The target was a response regulator transcription factor from an unclassified Leptolyngbya, possibly just one domain of it. The site was a largely helical and loop surface, with an aromatic side chain set among acidic and basic ones.

Target sequence: MAAILVIEDEQNIAKLIKRCLEESEGHRCHLAPTGRNGLELFEQVAPDAVVLDLMLPDINGREVCERIRESSFRRAKLPPAIVMLSAKDSPADRAIGYDVGANVYLCKPFEPQELAACLRAQLRQRRHLFEREQSKVISTPHFQIDPEQRVARMRCSFTQVWHPLDLSSLELNLLTTLASRSNRVWSRSQLIDQVWDLGSGVSERSVDSVIKRLRAKIFPEGDRFIRTIPGVGYKFEDVAEHD

Starting nanobody: QVQLVESGGGLVQAGGSLRLSCAVSGRTLSDLNMGWFRQAPGKEREFVAGISGSSGNTYVADSAKGRFTISRDNAKNSVYLQMDSLKPEDTALYYCAATEARTSSSTSVDSRPKYWGQGTQVTVSS

Predicted complex (target, then binder):
């Protein structure tokens, strides 16, 4: 089951699409007769896919596509699949549709089952792309850090066995910050700004204390992975072993 | 390959101004949708401002509206964030971000930010 937004000004076509997608595919369809109404519903519904007529009474379907892409960029979230409908089927018309961000271009007249199959394929591909997103763990040769589950694991260089690290919230946040940008040198003030609450009044000495505790928990190689850069700050560095 | 390099961060007093720069290599600006994001300590990364590659249209987050302006210079292949009337809550690590403005086929379109810079620190003192 997926949420589908249908932006189509021809009422009979919109109702036909809705009936087909709900009855044969089990989707939930939302109908918008204009581009502006469609953009309002888009923000309210956050659909998994959009069926978009190029020719709308108020604004161009190309502009609707662009506005949806801006929203995806701004939110840094999974974009919907966009199937564009048009009466024109020249190679130039198809190229224009893809230039504005349509996933698929479907020429009218079309069979409702053709649209249903197209959406099924696009929703499957969308799920595949976003399963990679759900598994975004910070992985280095000796570390796996999952900020969402708030766990970290380390590989022993000698035994090659992974074991969990028992880190405080502060230690985990610090390790996550350092490892998110491997080989970047972080000043103590930058680490305070990233890891501690704004306005906490934490001194630079507190950073050194947390670094010391973190290094002790990844002993004996703590200094190898979390390096002091004299006069500047700290960095995370993890390289694979040589043969 | 697309690389983004930020500069122009630093320490400034409240009410002051800064201009951040993002130098782009490996692609022309018209081929990229670009923007600025920021992350304050203990907070989620948030959008600040964006500019569309194809249209040049700009859009700005409510928290920055009227104070921040995004622009680009095609000759220098660079994007800028002019920050005026800075407040202590604007203190954050600022990232330049980009994604392809268009795709060339039936492949799935992913308009989320794909390319990220290293970040430049902005600190606003009271």
């Amino acid at each position: 089951m997926a949420a589908i937004l249908v932006i189509e000004d021809e009422q009979n076509i919109a109702k036909l699409i809705k009936r087909c997608l709900e009855e044969s595919e089990g989707h939930r369809c939302h109908l918008a007769p204009t581009g502006r109404n469609g953009l309002e519903l888009f923000e309210q519904v956050a659909p998994d896919a959009v069926v978009l007529d190029l020719m709308l009474p108020d604004i161009n379907g190309r502009e609707v596509c662009e506005r949806i892409r801006e929203s995806s960029f701004r939110r840094a979230k999974l974009p919907p699949a966009i199937v564009m409908l048009s009466a024109k089927d020249s190679p130039a018309d198809r190229a224009i549709g893809y230039d504005v961000g349509a996933n698929v271009y479907l020429c009218k007249p079309f069979e409702p089952q053709e649209l249903a199959a197209c959406l099924r394929a696009q929703l499957r591909q969308r799920r595949h792309l976003f399963e990679r997103e759900q598994s975004k763990v910070i992985s280095t040769p000796h570390f796996q850090i999952d900020p969402e589950q708030r766990v970290a694991r380390m590989r022993c260089s000698f035994t090659q066995v992974w074991h969990p690290l028992d880190l405080s919230s502060l230690e985990l946040n610090l390790l996550t910050t350092l490892a998110s940008r491997s080989n970047r040198v972080w000043s103590r003030s930058q680490l305070i700004d990233q890891v501690w609450d704004l306005g906490s009044g934490v001194s630079e000495r507190s950073v050194d204390s947390v670094i010391k505790r973190l290094r002790a928990k990844i002993f004996p190689e703590g200094d190898r992975f979390i390096r002091t850069i004299p006069g500047v700050g700290y960095k995370f560095e993890d390289v694979a072993e040589h043969d | 390959q697309v690389q983004l390099v930020e500069s122009g961060g630093g320490l400034v007093q409240a009410g002051g101004s800064l201009r951040l720069s993002c130098a782009v290599s490996g692609r022309t600006l018209s081929d990229l949708n670009m923007g600025w994001f920021r992350q304050a300590p203990g907070k989620e990364r948030e959008f600040v401002a964006g500019i569309s590659g194809s249209s040049g249209n700009t859009y700005v987050a409510d928290s920055a509206k009227g104070r921040f302006t995004i622009s680009r210079d095609n000759a220098k292949n660079s994007v800028y964030l002019q920050m005026d009337s800075l407040k202590p809550e604007d203190t954050a690590l600022y990232y330049c971000a980009a994604t392809e403005a268009r795709t060339s086929s039936s492949t799935s379109v992913d308009s989320r930010p794909k390319y990220w810079g290293q970040g430049t620190q902005v600190t606003v003192s009271s």

Numbering runs sequentially along each chain rather than by an antibody scheme. Every structure, gain and loss described here was computed, not measured.

In the starting model, binder F37, F47, T99 and P113 gathered around target F73. From CDR2, S52 and S55 hydrogen-bonded to target E66, while R112 in CDR3 formed a salt bridge with target E133. This design was the first reference, and each mutant was built on the reference current at the time.

After G35->N in CDR1, the binder was predicted to hold the target far more loosely than the reference did. The glycine had only grazed target F73, and the mutant had no reliable pose. There may have been too little room for a side chain in this particular arrangement.

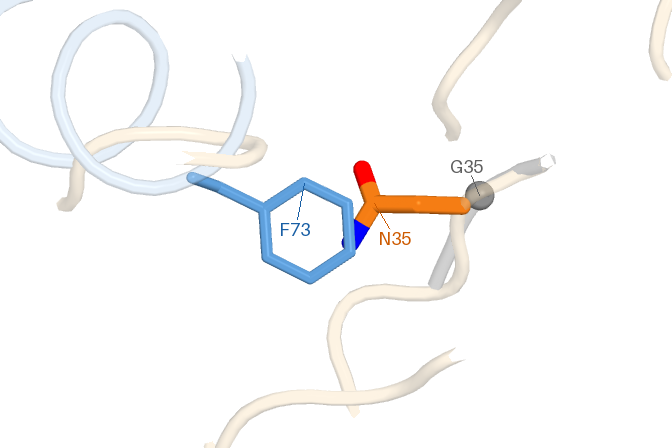
G35->N overlaid on the earlier pose near target F73, with the old residue gray, the new one orange and the target blue. Throughout, dashed lines are the polar contacts of just the one model drawn; a bond that most other predictions lack is treated as absent in the text.

The S111->R mutant, in CDR3, was compared with the reference, and its predicted binding was better. Like the serine, the arginine lay against target R69, but the pose shifted. Binder S52 and Y59 gained hydrogen bonds to target E70, and Y59 moved its packing from E70 to target R74. Binder S55 released target E66, and binder P113 left target A76. The benefit may have come from this resettling, and the mutant became the reference.

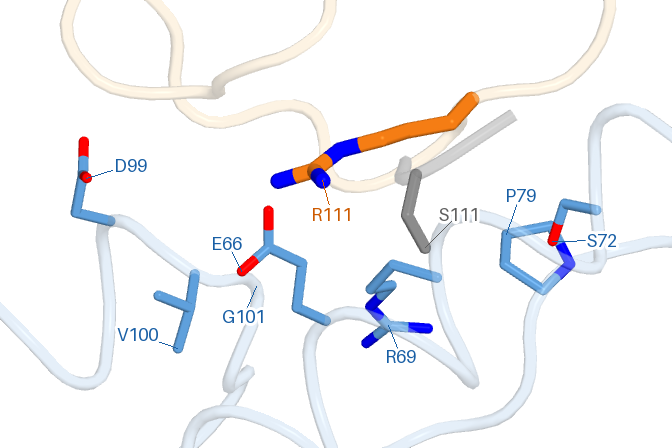
S111->R with target E66, R69 and V100.

The computed effect of D110->L on binding was severely detrimental. This CDR3 aspartate had rested on target P79, close to the like charge of target E133. Removing that repulsion might have been expected to help, yet the leucine mutant could not be placed with confidence. The contacts did not explain why.

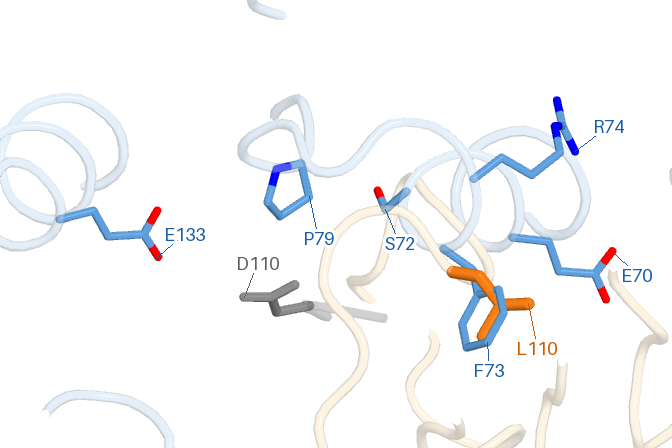
D110->L overlaid on the earlier pose, with target P79 and E133.

When S52->Y and S54->L were modeled together in CDR2, the complex was destabilized. Binder S52 had hydrogen-bonded to target E70; the tyrosine bonded to that residue's backbone and leaned on target E70 and F73. Binder N33 also met F73, while position 54 stayed marginal, brushing target E66. The extra packing brought no net gain, though neither substitution could be blamed alone.

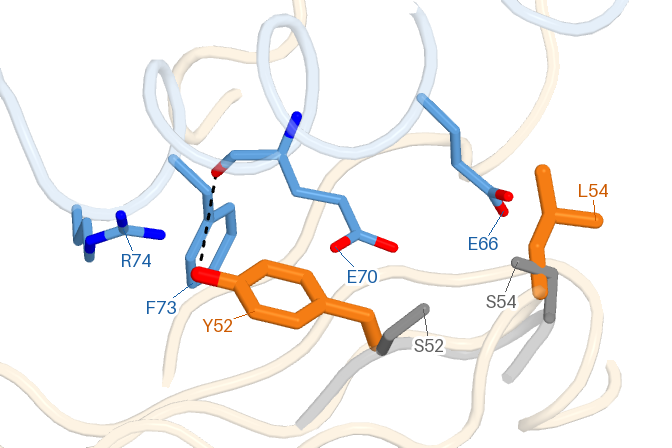
S52->Y and S54->L in the new pose, with target E66, E70 and F73.

In the calculation, A98->G with D110->E seemed to hurt binding badly. Binder A98, in CDR3, had been at the fringe of target F73, and binder D110 had sat against target P79, but no dependable pose remained. A longer acid near target E133 or a more flexible loop base could each have been responsible.

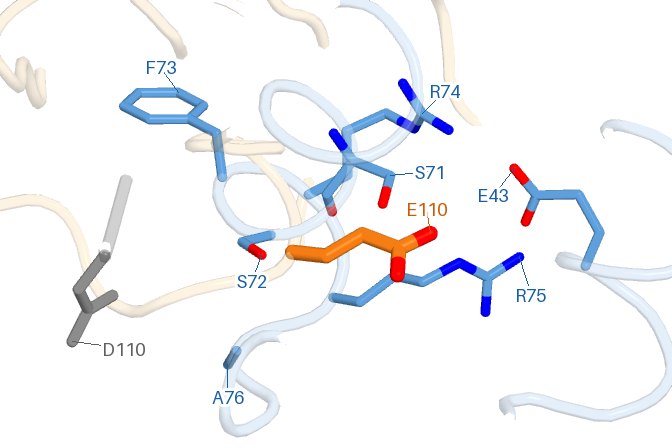
D110->E overlaid on the earlier pose, with target S72, F73 and R74.

Incorporating S104->F was predicted to reduce affinity sharply. The CDR3 serine had made only glancing contact with target D99, and the mutant found no convincing placement. Perhaps a large hydrophobic ring was ill suited to that acidic edge, or it disturbed the loop.

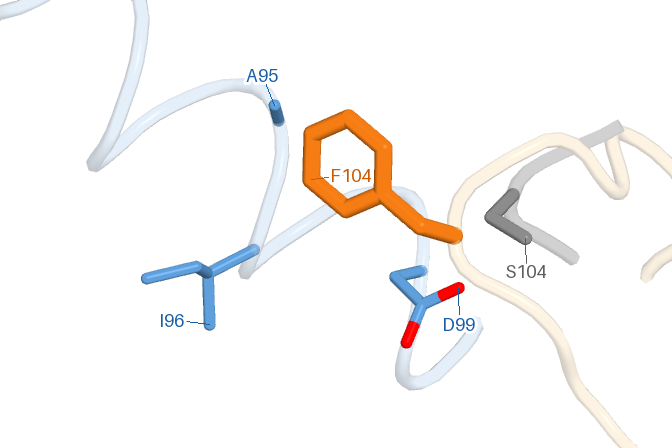
S104->F with target A95, I96 and D99.

After A98->I and R112->Y, the modeled binder held on far more loosely than the reference. Binder R112 had stretched along target S72, A76, K77 and L78 and paired with target E133, whereas binder A98 had scarcely reached target F73. The mutant's pose was uncertain. Tyrosine cannot supply that salt bridge, a plausible cause, but the bulkier isoleucine may also have contributed.

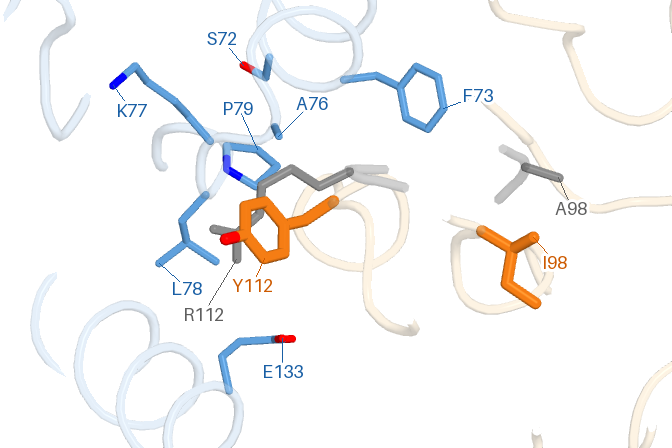
R112->Y and A98->I with target F73, A76, K77, L78 and E133.

The G35->A mutant was set against the reference, and its computed binding was much worse. Where glycine had lightly met target F73, adding just a methyl group left no trustworthy pose. This again suggested tight space, or a need for glycine's backbone freedom, in this background.

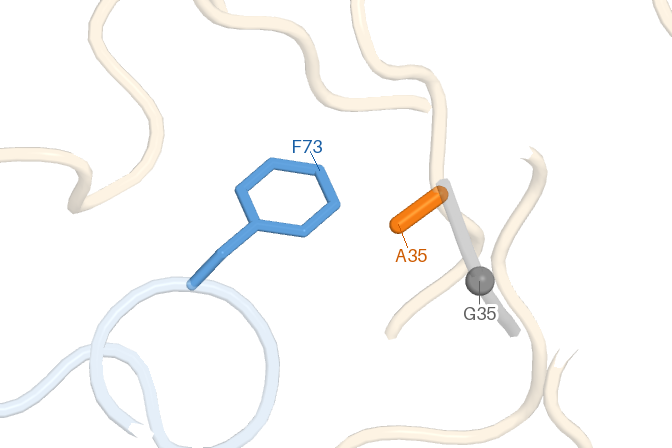
G35->A with target F73.

The predicted effect of R111->L was strongly unfavorable. The arginine had lain against target R69, and the leucine mutant had no well-defined binding mode. Since serine had also supported a pose, this charged neighborhood probably suited a polar residue better than a hydrocarbon.

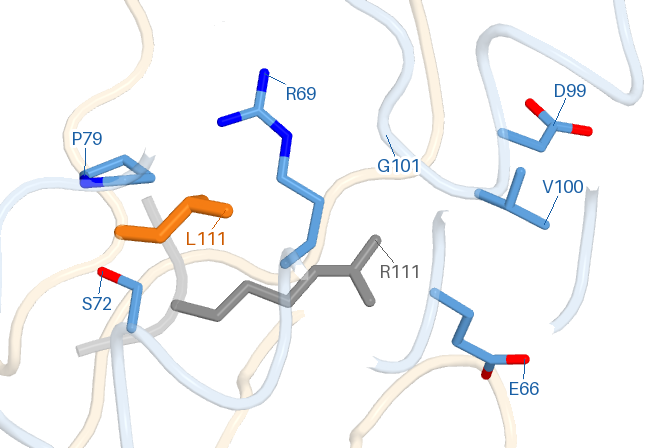
R111->L with target E66, R69 and V100.

When V109->S was modeled in CDR3, the complex lost stability. The serine kept the valine's packing against target R69 and G101 and added hydrogen bonds to target R69 and N103, while binder Y59 regained packing on target E70. Such bonds must compete with water, and they may not have repaid the loss of valine's nonpolar bulk.

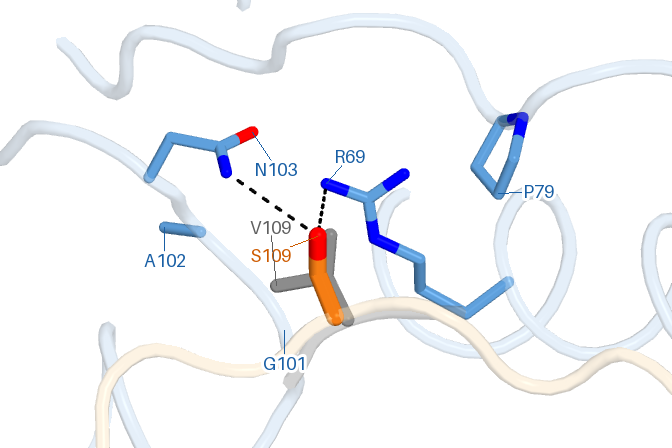
V109->S with target R69, G101 and N103.

Together, D31->S in CDR1 and R102->K in CDR3 seemed to help predicted binding. Neither new residue touched the target consistently, and of the old pair only R102 had skimmed target D99. The pose moved, however. Binder R111 gained a salt bridge with target E66, binder S108 bonded to the backbone of target Y98, and binder V109 reached target N103. The hydrogen bonds from binder S52 and Y59 to target E70 were lost, as was the packing of binder F47 on target F73. The benefit looked indirect and could not be assigned to either substitution. Both joined S111->R in the new reference.

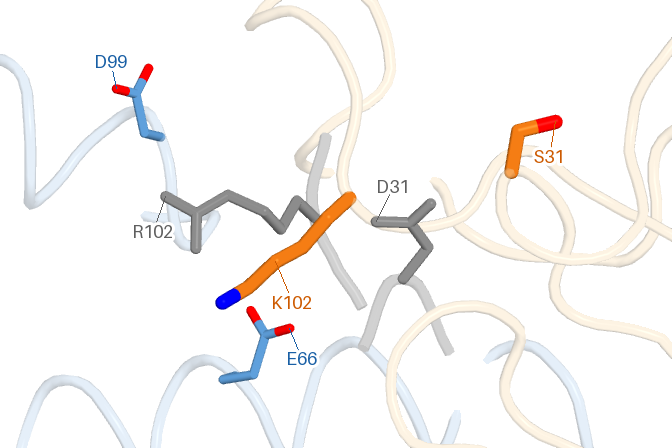
R102->K and D31->S with target E66 and D99.

Incorporating A97->L was expected to cut affinity greatly. The alanine, at the base of CDR3, had been just within reach of target F73, and the mutant gave no credible pose. Leucine may have crowded the ring or distorted the loop.

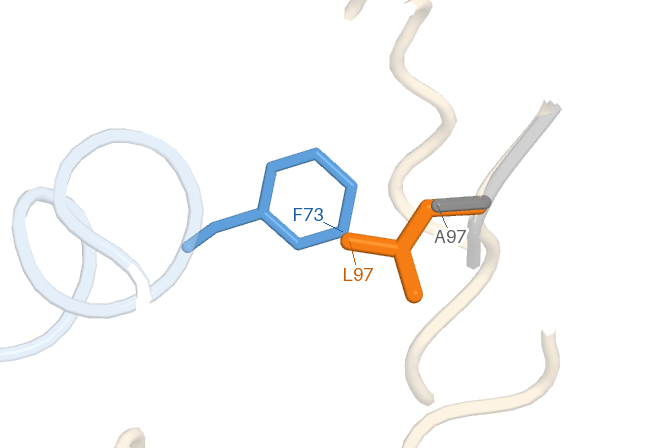
A97->L overlaid on the earlier pose, with target F73.

After G35->D and R111->K, the binder's predicted grip was far weaker than that of the reference. Binder G35 had bordered target F73, while binder R111 had engaged target E66, R69 and the V100 backbone. No reliable pose survived. Lysine keeps the charge but not arginine's hydrogen-bonding geometry, and burying an acid beside a phenyl ring is costly, so either could have been at fault.

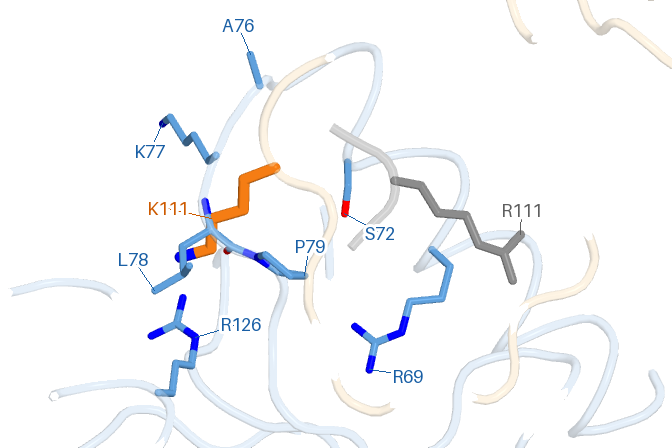
R111->K overlaid on the earlier pose, with target R69, S72 and P79.

The G35->N mutant was remade on the current reference, and its predicted binding was better. The asparagine now packed against target F73, which glycine had hardly touched. As the pose shifted, binder F37 reached target A76, and binder E44 packed and formed a salt bridge with target K77. Binder T99 left target F73, and binder R112 left target S72. The same substitution had fared very poorly in the starting design, so the intervening changes had presumably allowed a pose with room for it. This mutant became the reference.

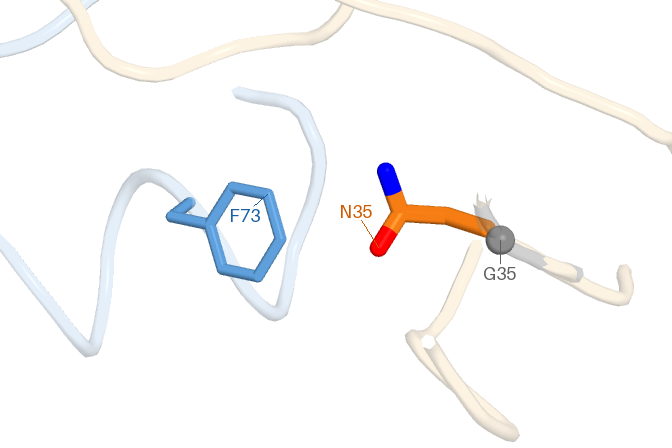
G35->N in the new pose, with target F73.

The modeled effect of E100->N with S108->D, both in CDR3, was highly detrimental. Binder position 100 had no stable target contact before or after. Binder S108 had skirted target R69 and the stretch from Y98 to G101, but the aspartate made no lasting contact. The pose shifted, and binder R111 lost its bonds to target E66 and the V100 backbone. Repulsion from target D99 was a possible cause, although the substitutions were not tested separately.

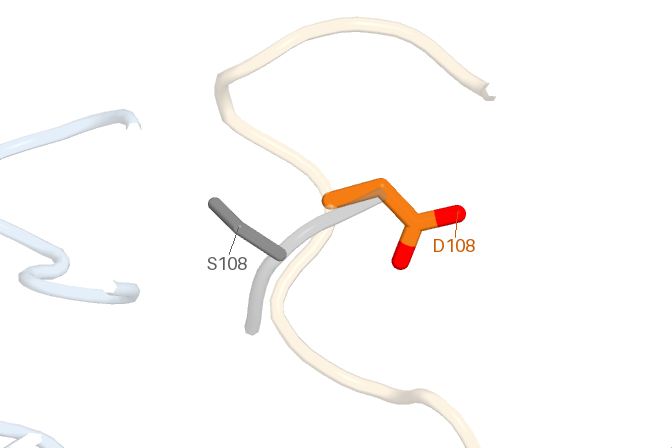
S108->D in the new pose, with no target residue close enough to be drawn.

The best design overall carried D31->S, G35->N, R102->K and S111->R. It was predicted to bind far better than the starting nanobody, with a confidently modeled interface.

Final sequence: QVQLVESGGGLVQAGGSLRLSCAVSGRTLSSLNMNWFRQAPGKEREFVAGISGSSGNTYVADSAKGRFTISRDNAKNSVYLQMDSLKPEDTALYYCAATEAKTSSSTSVDRRPKYWGQGTQVTVSS

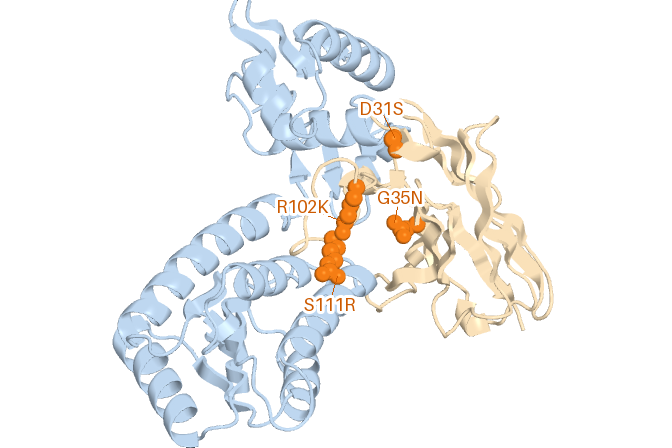
The whole final complex, with the target pale blue, the binder pale orange and the side chains that differ from the start as orange spheres.

The predictions favored a binder that surrounded target F73 with aromatic F37 and F47, P113 and, once the other substitutions were present, N35. In CDR3 they favored nonpolar V109 against target R69, G101 and N103, aspartate at 110 beside target P79, and arginines at 111 and 112 to pair with target E66 and E133. The binder's framework extended the interface: acidic E44 met target K77, W116 lay on target A76, and R45, W116 and Q118 hydrogen-bonded to target E148, S169 and L167, respectively.

They disfavored leucine at binder positions 97, 110 and 111, phenylalanine at 104, serine at 109, and the bulky pair at 52 and 54. Combinations that replaced either interface arginine or dislodged R111 also did poorly, and a side chain at 35 was favored only as asparagine in the later background.